Student: The target is a bacterial MerR-like DNA binding protein, with this sequence: MNIYESSESIIQNLKDAGCDCETIERFMTNLQNGNEANGLKQLALHRKNLLASLHKDQKCIDCLDYLVYQMKKANNKQEPRKEKYL

The starting antibody Fv, numbered sequentially along each chain, is: VH: QVQLVQSGAEVKKPGASVKVSCKASGYTFTEFWIHWVRQAPGQGLEWMGTIIPYNGNTNYAQKFQGRVSMTRDTSTSTVYMELSSLRYEDTAVYYCARESFDYSDDDYYYYGEYLAYWGQGTLVTVSS VL: QSVLTQPASVSGSPGQSITISCTGTSSDVGGFDAVSWYQQHPGKAPKLMIYEVSKRPSGVSSRFSGSKSGNTASLTISGLQAEDEADYYCFSILYLGPAVFGGGTKLTVL

The predicted pose of the binder on its target:
């Protein structure tokens, strides 16, 4: 018996977390063999991988937002905004 | 049993590029981050960047941004480091190293990372 | 770029204890137990001596120990021996890497 009532529930949680099939199979094998420490280490790694991706995506959004700002500034050639950055 | 075997020494001219390989064995390649570290003659260790073999994501030291590219091939369990626009000061031994960390039940969110396994090093000499 | 500060050199006599310092900030040394120490003999790859501030990998002599106080980590070598003569580097991975090495310390055994 797994700690979440069923293997199917655990597998679905791992899928929802973005784990691929190979990672899920290795985790379930570790859990079934009583290697819970190794399984938790796999989850810690996957979390770390997701955080790195999140950080990269945030930087990409920042770059995009800057471009949109510059494009709007260029298209907004109105004269009343000249002192905005004094 | 964990082993990182790097490609052989290289001699390059200024302005050229070099691509160093690091073949991993003895563990599940996608389960650990790989770092690249270099050392110029008589100098200290310098971190260049890291690659996540699972998804190919990279993080480079600011000094090398724009000149370094790190890639991996999961089918051969190999990471690569390419350094372009070589200068004389790029003469160094280049190491790959595998990141590890310990986990405990109380420290799930703690990442005390360290470099337990190192490749043998690849000497890259930049000369005219 | 962040740098962990180490003394350029230290020396000691056989049998003595010596300590090598590694000073950083709360973001690389003080806030996390993530400092590791590497020994390097000439012409060789670095070898992990201490990880997570004070833990010793299998096969490393108990003469090597590590500690931290505030933003300074320390490597202590007791019972100094001739083979301990080497370069020593501290290392820390910042939040989601980047990572940083100290400048290195040359240990001379007199």
């Amino acid at each position: 018996m797994n700690i979440y009532e069923s293997s199917e529930s655990i597998i679905q949680n791992l899928k929802d977390a973005g784990c691929d099939c190979e990672t899920i199979e290795r985790f379930m094998t570790n859990l079934q063999n009583g290697n819970e420490a190794n399984g938790l280490k796999q989850l810690a790694l996957h979390r770390k991988n997701l955080l790195a991706s999140l950080h990269k995506d945030q930087k990409c959004i920042d770059c995009l937002d800057y471009l949109v700002y510059q494009m709007k500034k260029a298209n907004n050639k109105q004269e009343p905004r000249k002192e905005k950055y004094l | 049993q964990v082993q990182l075997v790097q490609s052989g020494a290289e001699v390059k001219k200024p302005g050229a590029s070099v691509k160093v390989s690091c073949k991993a064995s003895g563990y599940t390649f996608t389960e650990f981050w790989i770092h690249w570290v270099r050392q110029a003659p008589g100098q200290g260790l310098e971190w260049m960047g890291t690659i996540i073999p699972y998804n190919g994501n990279t993080n480079y030291a600011q000094k090398f941004q724009g000149r370094v590219s790190m890639t991996r091939d999961t089918s051969t369990s190999t990471v690569y480091m390419e350094l372009s626009s070589l200068r004389y000061e790029d003469t160094a031994v280049y190491y790959c190293a595998r990141e590890s960390f310990d986990y405990s039940d109380d420290d799930y969110y703690y990442y005390g990372e360290y470099l337990a396994y190192w490749g043998q090093g690849t000497l890259v000499t930049v000369s005219s | 770029q962040s740098v962990l500060t180490q003394p350029a050199s230290v020396s000691g006599s056989p049998g003595q204890s010596i300590t090598i310092s590694c000073t950083g900030t709360s973001s690389d040394v003080g806030g996390f137990d993530a400092v590791s120490w590497y020994q390097q003999h000439p012409g060789k790859a670095p070898k992990l001596m201490i990880y997570e501030v004070s833990k010793r990998p299998s096969g490393v002599s108990s003469r090597f120990s590590g500690s931290k106080s505030g933003n300074t980590a320390s490597l202590t070598i007791s019972g100094l021996q001739a083979e301990d003569e080497a370069d020593y580097y501290c290392f820390s991975i910042l939040y989601l890497g980047p990572a940083v090495f100290g400048g290195g310390t040359k240990l001379t055994v007199l």

Tutor: Every structure and binding outcome here is computed, and none of these binders has been made or tested.

Student: Should heavy-chain E99V with F101W be considered a downgrade from the starting baseline?

Tutor: Yes, a large predicted downgrade. In the baseline, CDR-H3 Glu99 forms a salt bridge with target Lys48, while Phe101 lies against target Lys41, Ala44 and Leu45 and hydrogen-bonds to Lys41 through its backbone. Valine cannot pair with a charge, and tryptophan may crowd the helix. The variant has no reliable modelled position, so such explanations are inferences from the old contacts.

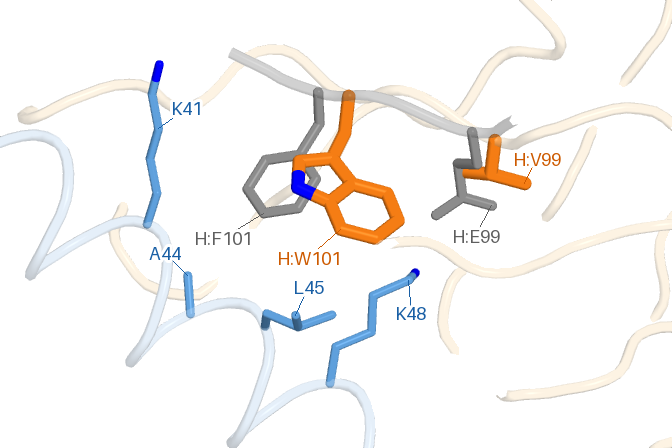
Heavy-chain F101W and E99V beside target Lys41, Ala44, Leu45 and Lys48, with old side chains gray, new ones orange and target residues blue. The close-ups each come from a single predicted structure, whose polar contacts are dashed; the description keeps to bonds found in a majority of the models.

Student: What is the verdict on heavy-chain F101Q with D105W: tighter, looser or the same?

Tutor: Much looser, by prediction. Glutamine puts a polar amide where the Phe101 ring covers a largely nonpolar patch of the target. Asp105 only grazes target Leu40, but tryptophan there adds considerable bulk. Either could explain why the complex becomes uncertain.

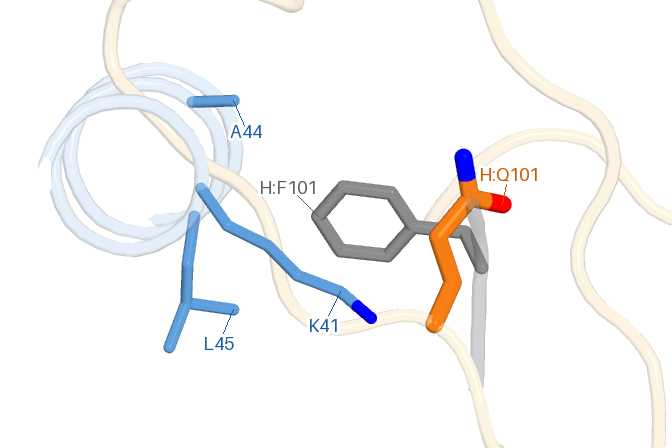
Heavy-chain F101Q, laid onto the baseline pose, near target Lys41, Ala44 and Leu45.

Student: If we make heavy-chain W33Q and D102K, do we lose affinity?

Tutor: Yes, predicted affinity falls sharply. Trp33, in CDR-H1, rests against target Lys48 and Ala52 and hydrogen-bonds to Asn49. Glutamine can hydrogen-bond but lacks that broad surface. Asp102 has no lasting target contact, though reversing its charge near a lysine-rich helix may also hurt.

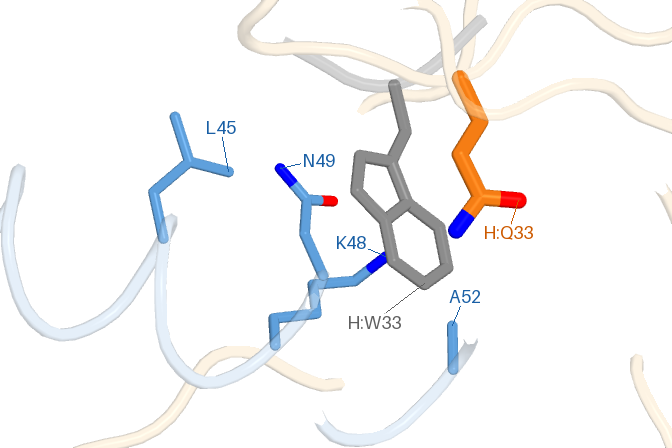
Heavy-chain W33Q near target Leu45, Lys48, Asn49 and Ala52.

Student: Is heavy-chain Y103E with Y108R a downgrade?

Tutor: Yes, a severe one in the predictions, with no dependable binding arrangement. In CDR-H3, Tyr103 covers target Leu40 and Lys41, and Tyr108 meets target Leu43, Ala44 and Arg47. Glutamate is probably a poor partner for leucine, and the new arginine might repel Arg47.

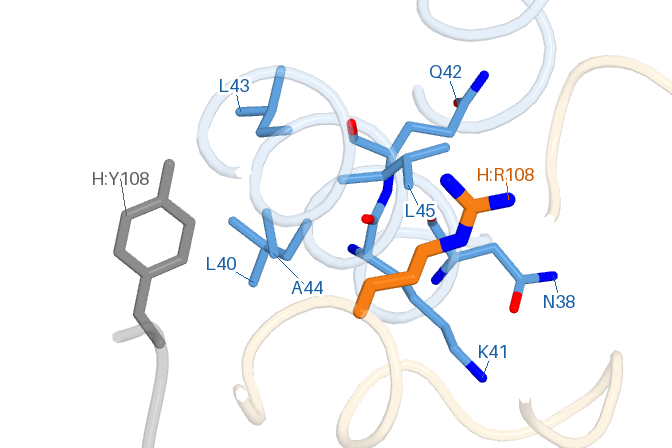
Heavy-chain Y108R, laid onto the baseline pose, beside the target stretch from Leu40 to Leu45.

Student: Tighter, looser or the same for heavy-chain Y111D with light-chain L96I?

Tutor: Predicted to be far looser. Heavy-chain Tyr111 hydrogen-bonds to the backbone of target Ala44 and leans on Ala44 and Lys48. Light-chain Leu96, in CDR-L3, touches target Leu51 and His55. Aspartate may bring a charge into a sheltered spot, while isoleucine branches nearer the backbone and may fit differently. Their effects cannot be separated.

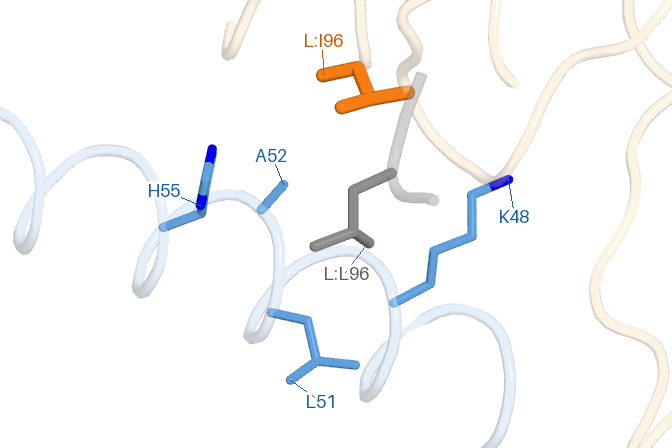
Light-chain L96I, laid onto the baseline pose, near target Lys48, Leu51, Ala52 and His55.

Student: Do we lose affinity with heavy-chain Y54N, F101Y and Y108D plus light-chain G30Y?

Tutor: Yes, the computed loss is large. Heavy-chain Tyr54, in CDR-H2, lies against target loop residue Asp20 and hydrogen-bonds to its backbone, which the shorter asparagine may not reach. The other heavy-chain substitutions add a hydroxyl at 101 and a charge at 108, both facing the target helix. Light-chain Gly30 has no stable contact to lose.

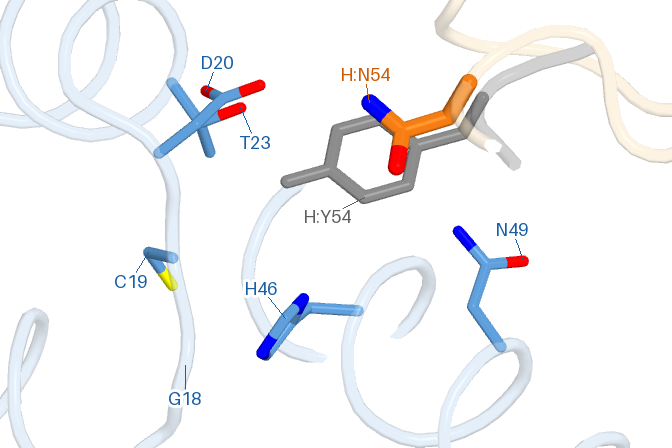
Heavy-chain Y54N near target Gly18, Cys19, Asp20 and His46.

Student: Would heavy-chain E31N with Y108N count as a downgrade?

Tutor: Yes, a major predicted downgrade. Glu31, in CDR-H1, makes a salt bridge with target Arg26 and a hydrogen bond to target Gln42. Asparagine is shorter and neutral, so it cannot keep the charge pairing. That is a plausible cause, although the Tyr108 ring goes at the same time.

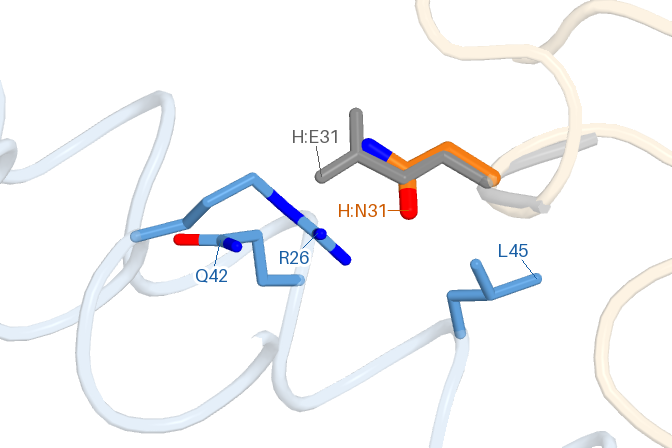
Heavy-chain E31N, laid onto the baseline pose, near target Arg26, Gln42 and Leu45.

Student: What is the verdict on heavy-chain N55R, F101W, Y111W and E113V?

Tutor: Much looser, as modelled. Glu113 is another salt-bridge partner of target Lys48, and valine removes that charge. The tryptophans enlarge rings that already meet around target Ala44. Asn55 only brushes target Asn49 and Ser53. Crowding and lost charge pairing are both reasonable suspects.

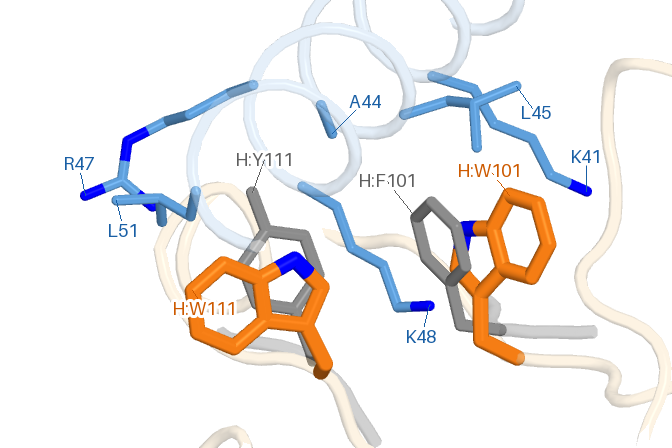
Heavy-chain F101W and Y111W near target Lys41, Ala44, Leu45, Arg47 and Lys48.

Student: If we make heavy-chain E31D, F101P and Y103F with light-chain L96I, does affinity drop?

Tutor: Yes, it is expected to drop steeply. Most of these substitutions look mild, though heavy-chain Asp31 has less reach toward target Arg26. Proline at heavy-chain 101 is more drastic, since it removes the ring, lacks a backbone NH and constrains the loop. That could disturb the hydrogen bond to target Lys41, but this round cannot single it out.

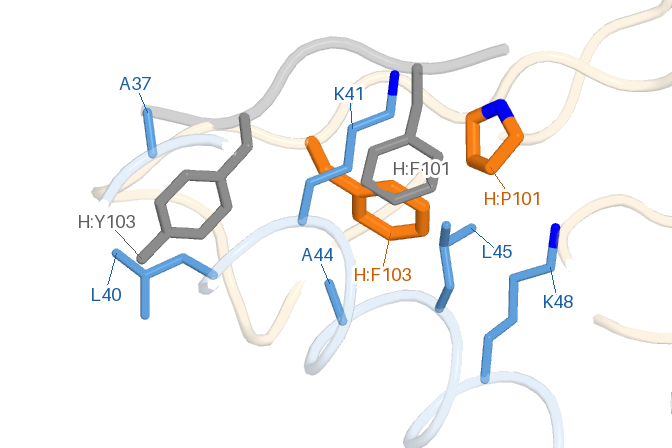
Heavy-chain Y103F and F101P near target Leu40, Lys41, Ala44 and Leu45.

Student: Should heavy-chain F32H with light-chain P98R be considered a downgrade?

Tutor: No, it is a predicted upgrade, and both substitutions enter the baseline. Heavy-chain residue 32 only skims target Leu45 before and after, and light-chain residue 98 holds no steady contact in either form. Elsewhere, light-chain Tyr95 now meets target His55, and heavy-chain Tyr108 leaves target Ala44. The loops may settle differently, but the contacts do not really explain the gain.

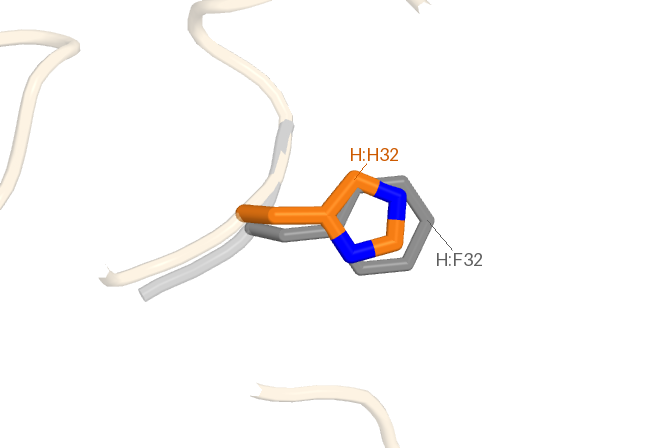
Heavy-chain F32H, with no target residue close enough to be drawn.

Student: Tighter, looser or the same for heavy-chain E99Y with light-chain L96Q?

Tutor: Far looser than the new baseline, by prediction. Tyrosine at heavy-chain 99, like valine earlier, cannot form the salt bridge with target Lys48. Glutamine at light-chain 96 sets a polar group against target Leu51, where leucine offers a hydrophobic match. Either loss could matter.

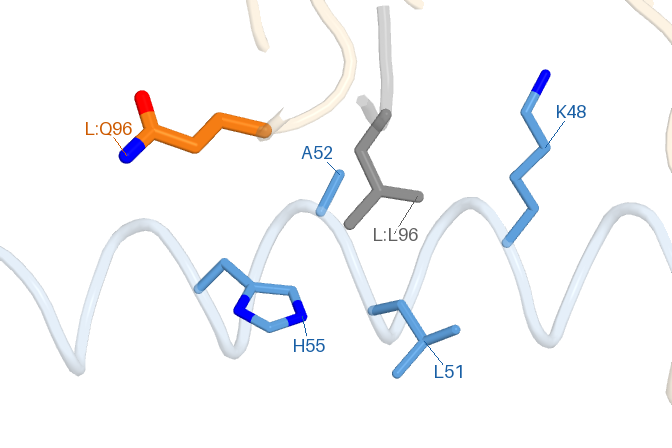
Light-chain L96Q, laid onto the baseline pose, near target Lys48, Leu51, Ala52 and His55.

Student: Do heavy-chain W33Q and F101V cost us affinity?

Tutor: Yes, predicted affinity falls a long way. Both aromatic rings leave the target helix together. Valine stays hydrophobic but is probably too short to span target Lys41, Ala44 and Leu45, and glutamine offers little cover for target Lys48 and Ala52.

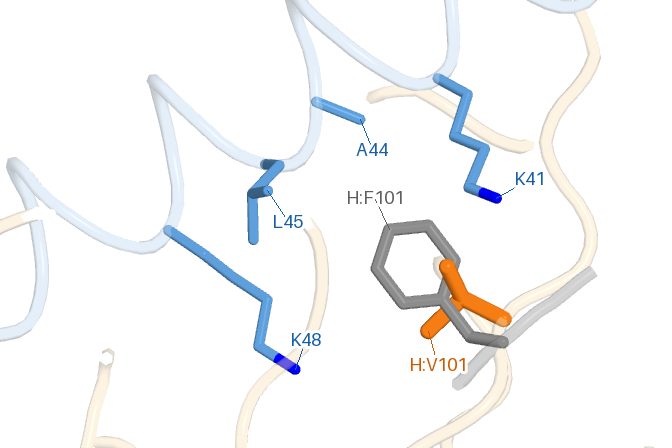
Heavy-chain F101V near target Lys41, Ala44, Leu45 and Lys48.

Student: Is heavy-chain E31L with I52S a downgrade?

Tutor: Yes, a large computed downgrade. In this baseline Glu31 also touches target Leu45. Leucine might suit that neighbor, but it gives up the polar bonds to target Arg26 and Gln42. Ile52 makes only glancing contact with target Asn49 and Ala52, though serine there could weaken support for CDR-H2.

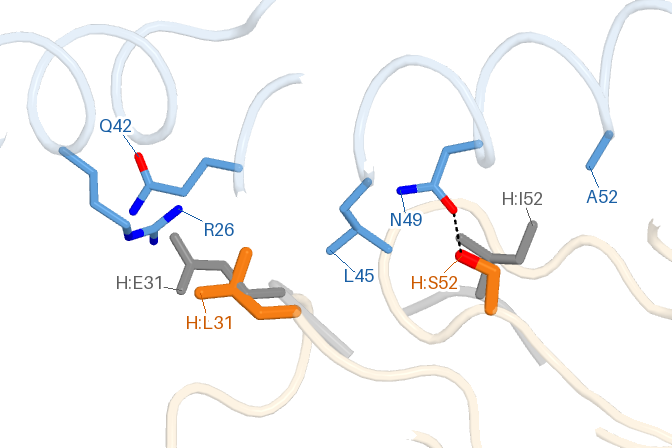
Heavy-chain E31L and I52S near target Arg26, Gln42, Leu45, Asn49 and Ala52.

Student: What is the verdict on heavy-chain Y54L with E99Q?

Tutor: Much looser in the predictions. Tyr54 now lies against target His46 as well as Asp20, and leucine has no hydroxyl to offer the Asp20 backbone. Glutamine keeps the shape of Glu99 without its charge. This fits a need for an acid beside target Lys48, without isolating it.

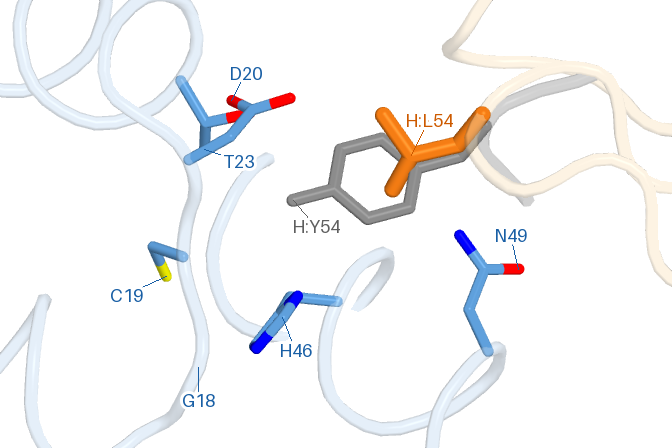
Heavy-chain Y54L near target Cys19, Asp20, Thr23 and His46.

Student: If we make heavy-chain N57L, Y108Q and Y111S with light-chain V53A, do we lose affinity?

Tutor: No, we are predicted to gain it, and all four join the baseline. On the heavy chain, Asn57 in CDR-H2 hydrogen-bonds to target Ser53, whereas Leu57 nestles against Ser53 and Lys56, plausibly using the lysine's hydrocarbon stem. Tyr108 has already lost steady contact, and Gln108 just grazes target Arg47. Ser111 gives up the tyrosine's contacts with target Ala44 and Lys48, but neighboring Tyr110 now lies against Lys48 and may compensate. Light-chain residue 53 has no lasting contact either way. The credit belongs to the set.

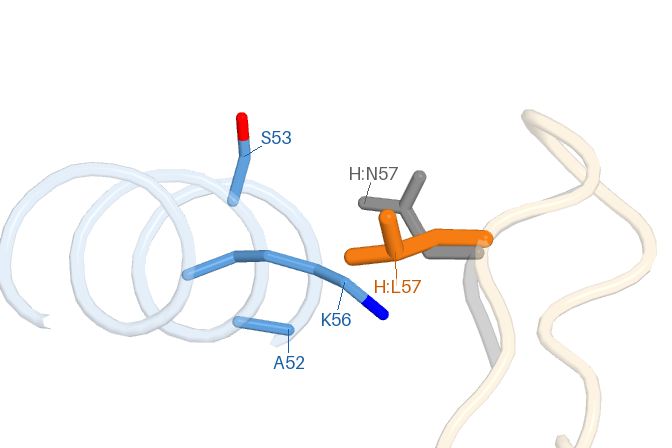
Heavy-chain N57L beside target Ala52, Ser53 and Lys56.

Student: Would heavy-chain E31N, W33G, L57N and S111Y be a downgrade from that baseline?

Tutor: Yes, a severe predicted downgrade, with no trustworthy placement on the target. Positions 57 and 111 return to residues that earlier baselines accommodate. Suspicion therefore falls more on losing the Glu31 salt bridge to target Arg26 and the whole Trp33 side chain beside target Lys48, Asn49 and Ala52.

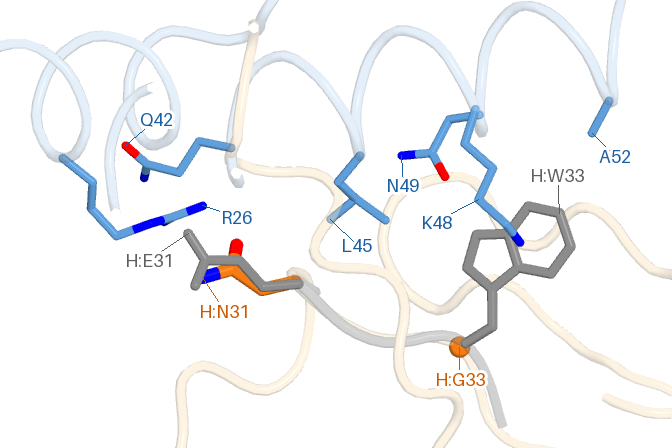
Heavy-chain E31N and W33G, laid onto the baseline pose, near target Arg26, Gln42, Lys48, Asn49 and Ala52.

Student: Tighter, looser or the same for heavy-chain F101V with Y103R?

Tutor: Predicted to be much looser. Phe101 now reaches target Lys48 too, and Tyr103 covers target Ala44 along with Leu40 and Lys41. Valine would shrink that cover, and arginine would put a positive charge near Lys41.

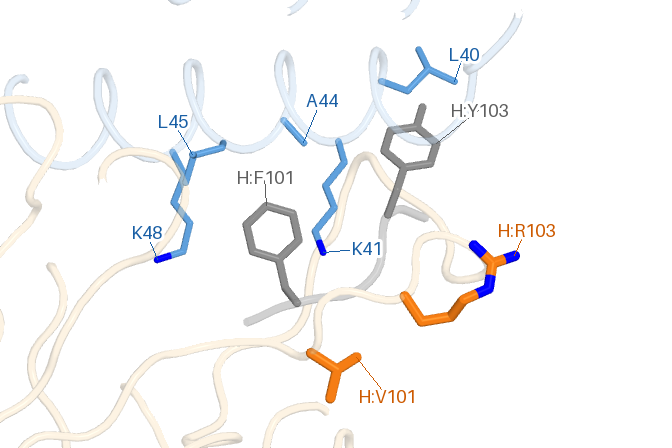
Heavy-chain F101V and Y103R, laid onto the baseline pose, near target Leu40, Lys41, Ala44, Leu45 and Lys48.

Student: Do we lose affinity with heavy-chain W33G, Y54N, L57N and F101Y?

Tutor: Yes, the expected loss is large, and the baseline stays. The rings at 33 and 54 disappear, Leu57 no longer lies along target Lys56, and position 101 gains a hydroxyl near a nonpolar patch. So much changes that the result says little about tyrosine at 101 alone.

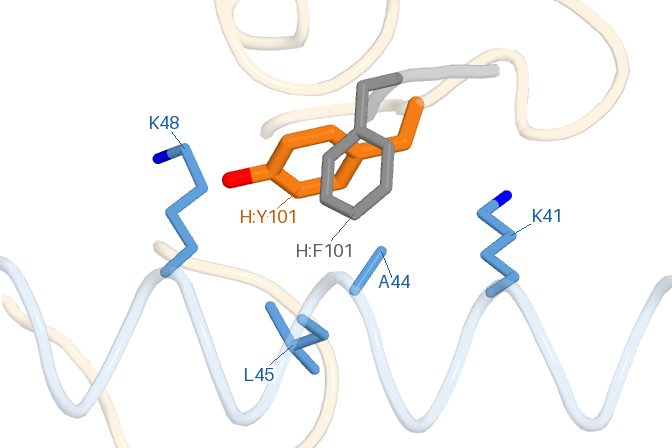
Heavy-chain F101Y, laid onto the baseline pose, near target Lys41, Ala44, Leu45 and Lys48.

Student: Which design is best overall?

Tutor: The one carrying heavy-chain F32H, N57L, Y108Q and Y111S with light-chain V53A and P98R. It is predicted to be far better than the start, although its modelled interface is only moderately certain. Its sequence is: VH: QVQLVQSGAEVKKPGASVKVSCKASGYTFTEHWIHWVRQAPGQGLEWMGTIIPYNGLTNYAQKFQGRVSMTRDTSTSTVYMELSSLRYEDTAVYYCARESFDYSDDDQYYSGEYLAYWGQGTLVTVSS VL: QSVLTQPASVSGSPGQSITISCTGTSSDVGGFDAVSWYQQHPGKAPKLMIYEASKRPSGVSSRFSGSKSGNTASLTISGLQAEDEADYYCFSILYLGRAVFGGGTKLTVL

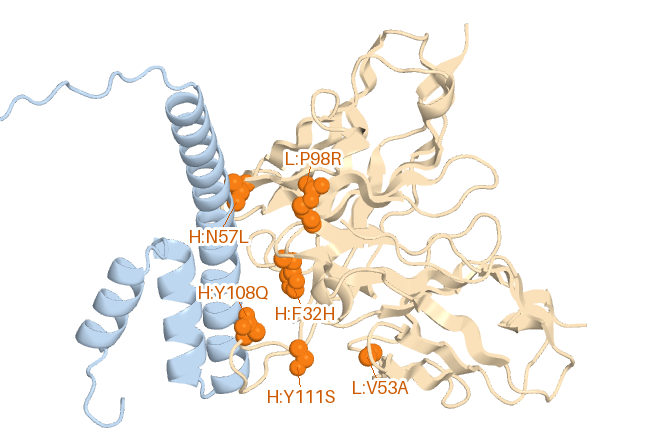
The whole final complex, with the target pale blue, the binder pale orange and side chains that differ from the start as orange spheres.

Student: What does this target want from a binder?

Tutor: The predictions favor acids facing its basic residues, with heavy-chain Glu99 and Glu113 at target Lys48 and heavy-chain Glu31 at target Arg26. They favor aromatic cover along the helix from Leu40 to Ala52, supplied by heavy-chain Trp33, Phe101 and Tyr103, with Tyr109 and Tyr110 alongside. Heavy-chain Tyr54 offers a ring and a hydrogen bond to the target's Asp20 loop. Leucines suit the far end of the helix, at heavy-chain 57 against target Ser53 and Lys56 and at light-chain 96 against target Leu51 and His55.

Heavy-chain 108 and 111 can take smaller, neutral polar residues, at least in the combination that is carried forward. The predictions argue against neutralizing the acids, shrinking or charging the central rings, or replacing heavy-chain Phe101 even with another aromatic. Every variant combines substitutions, so these preferences are inferred from patterns across the rounds.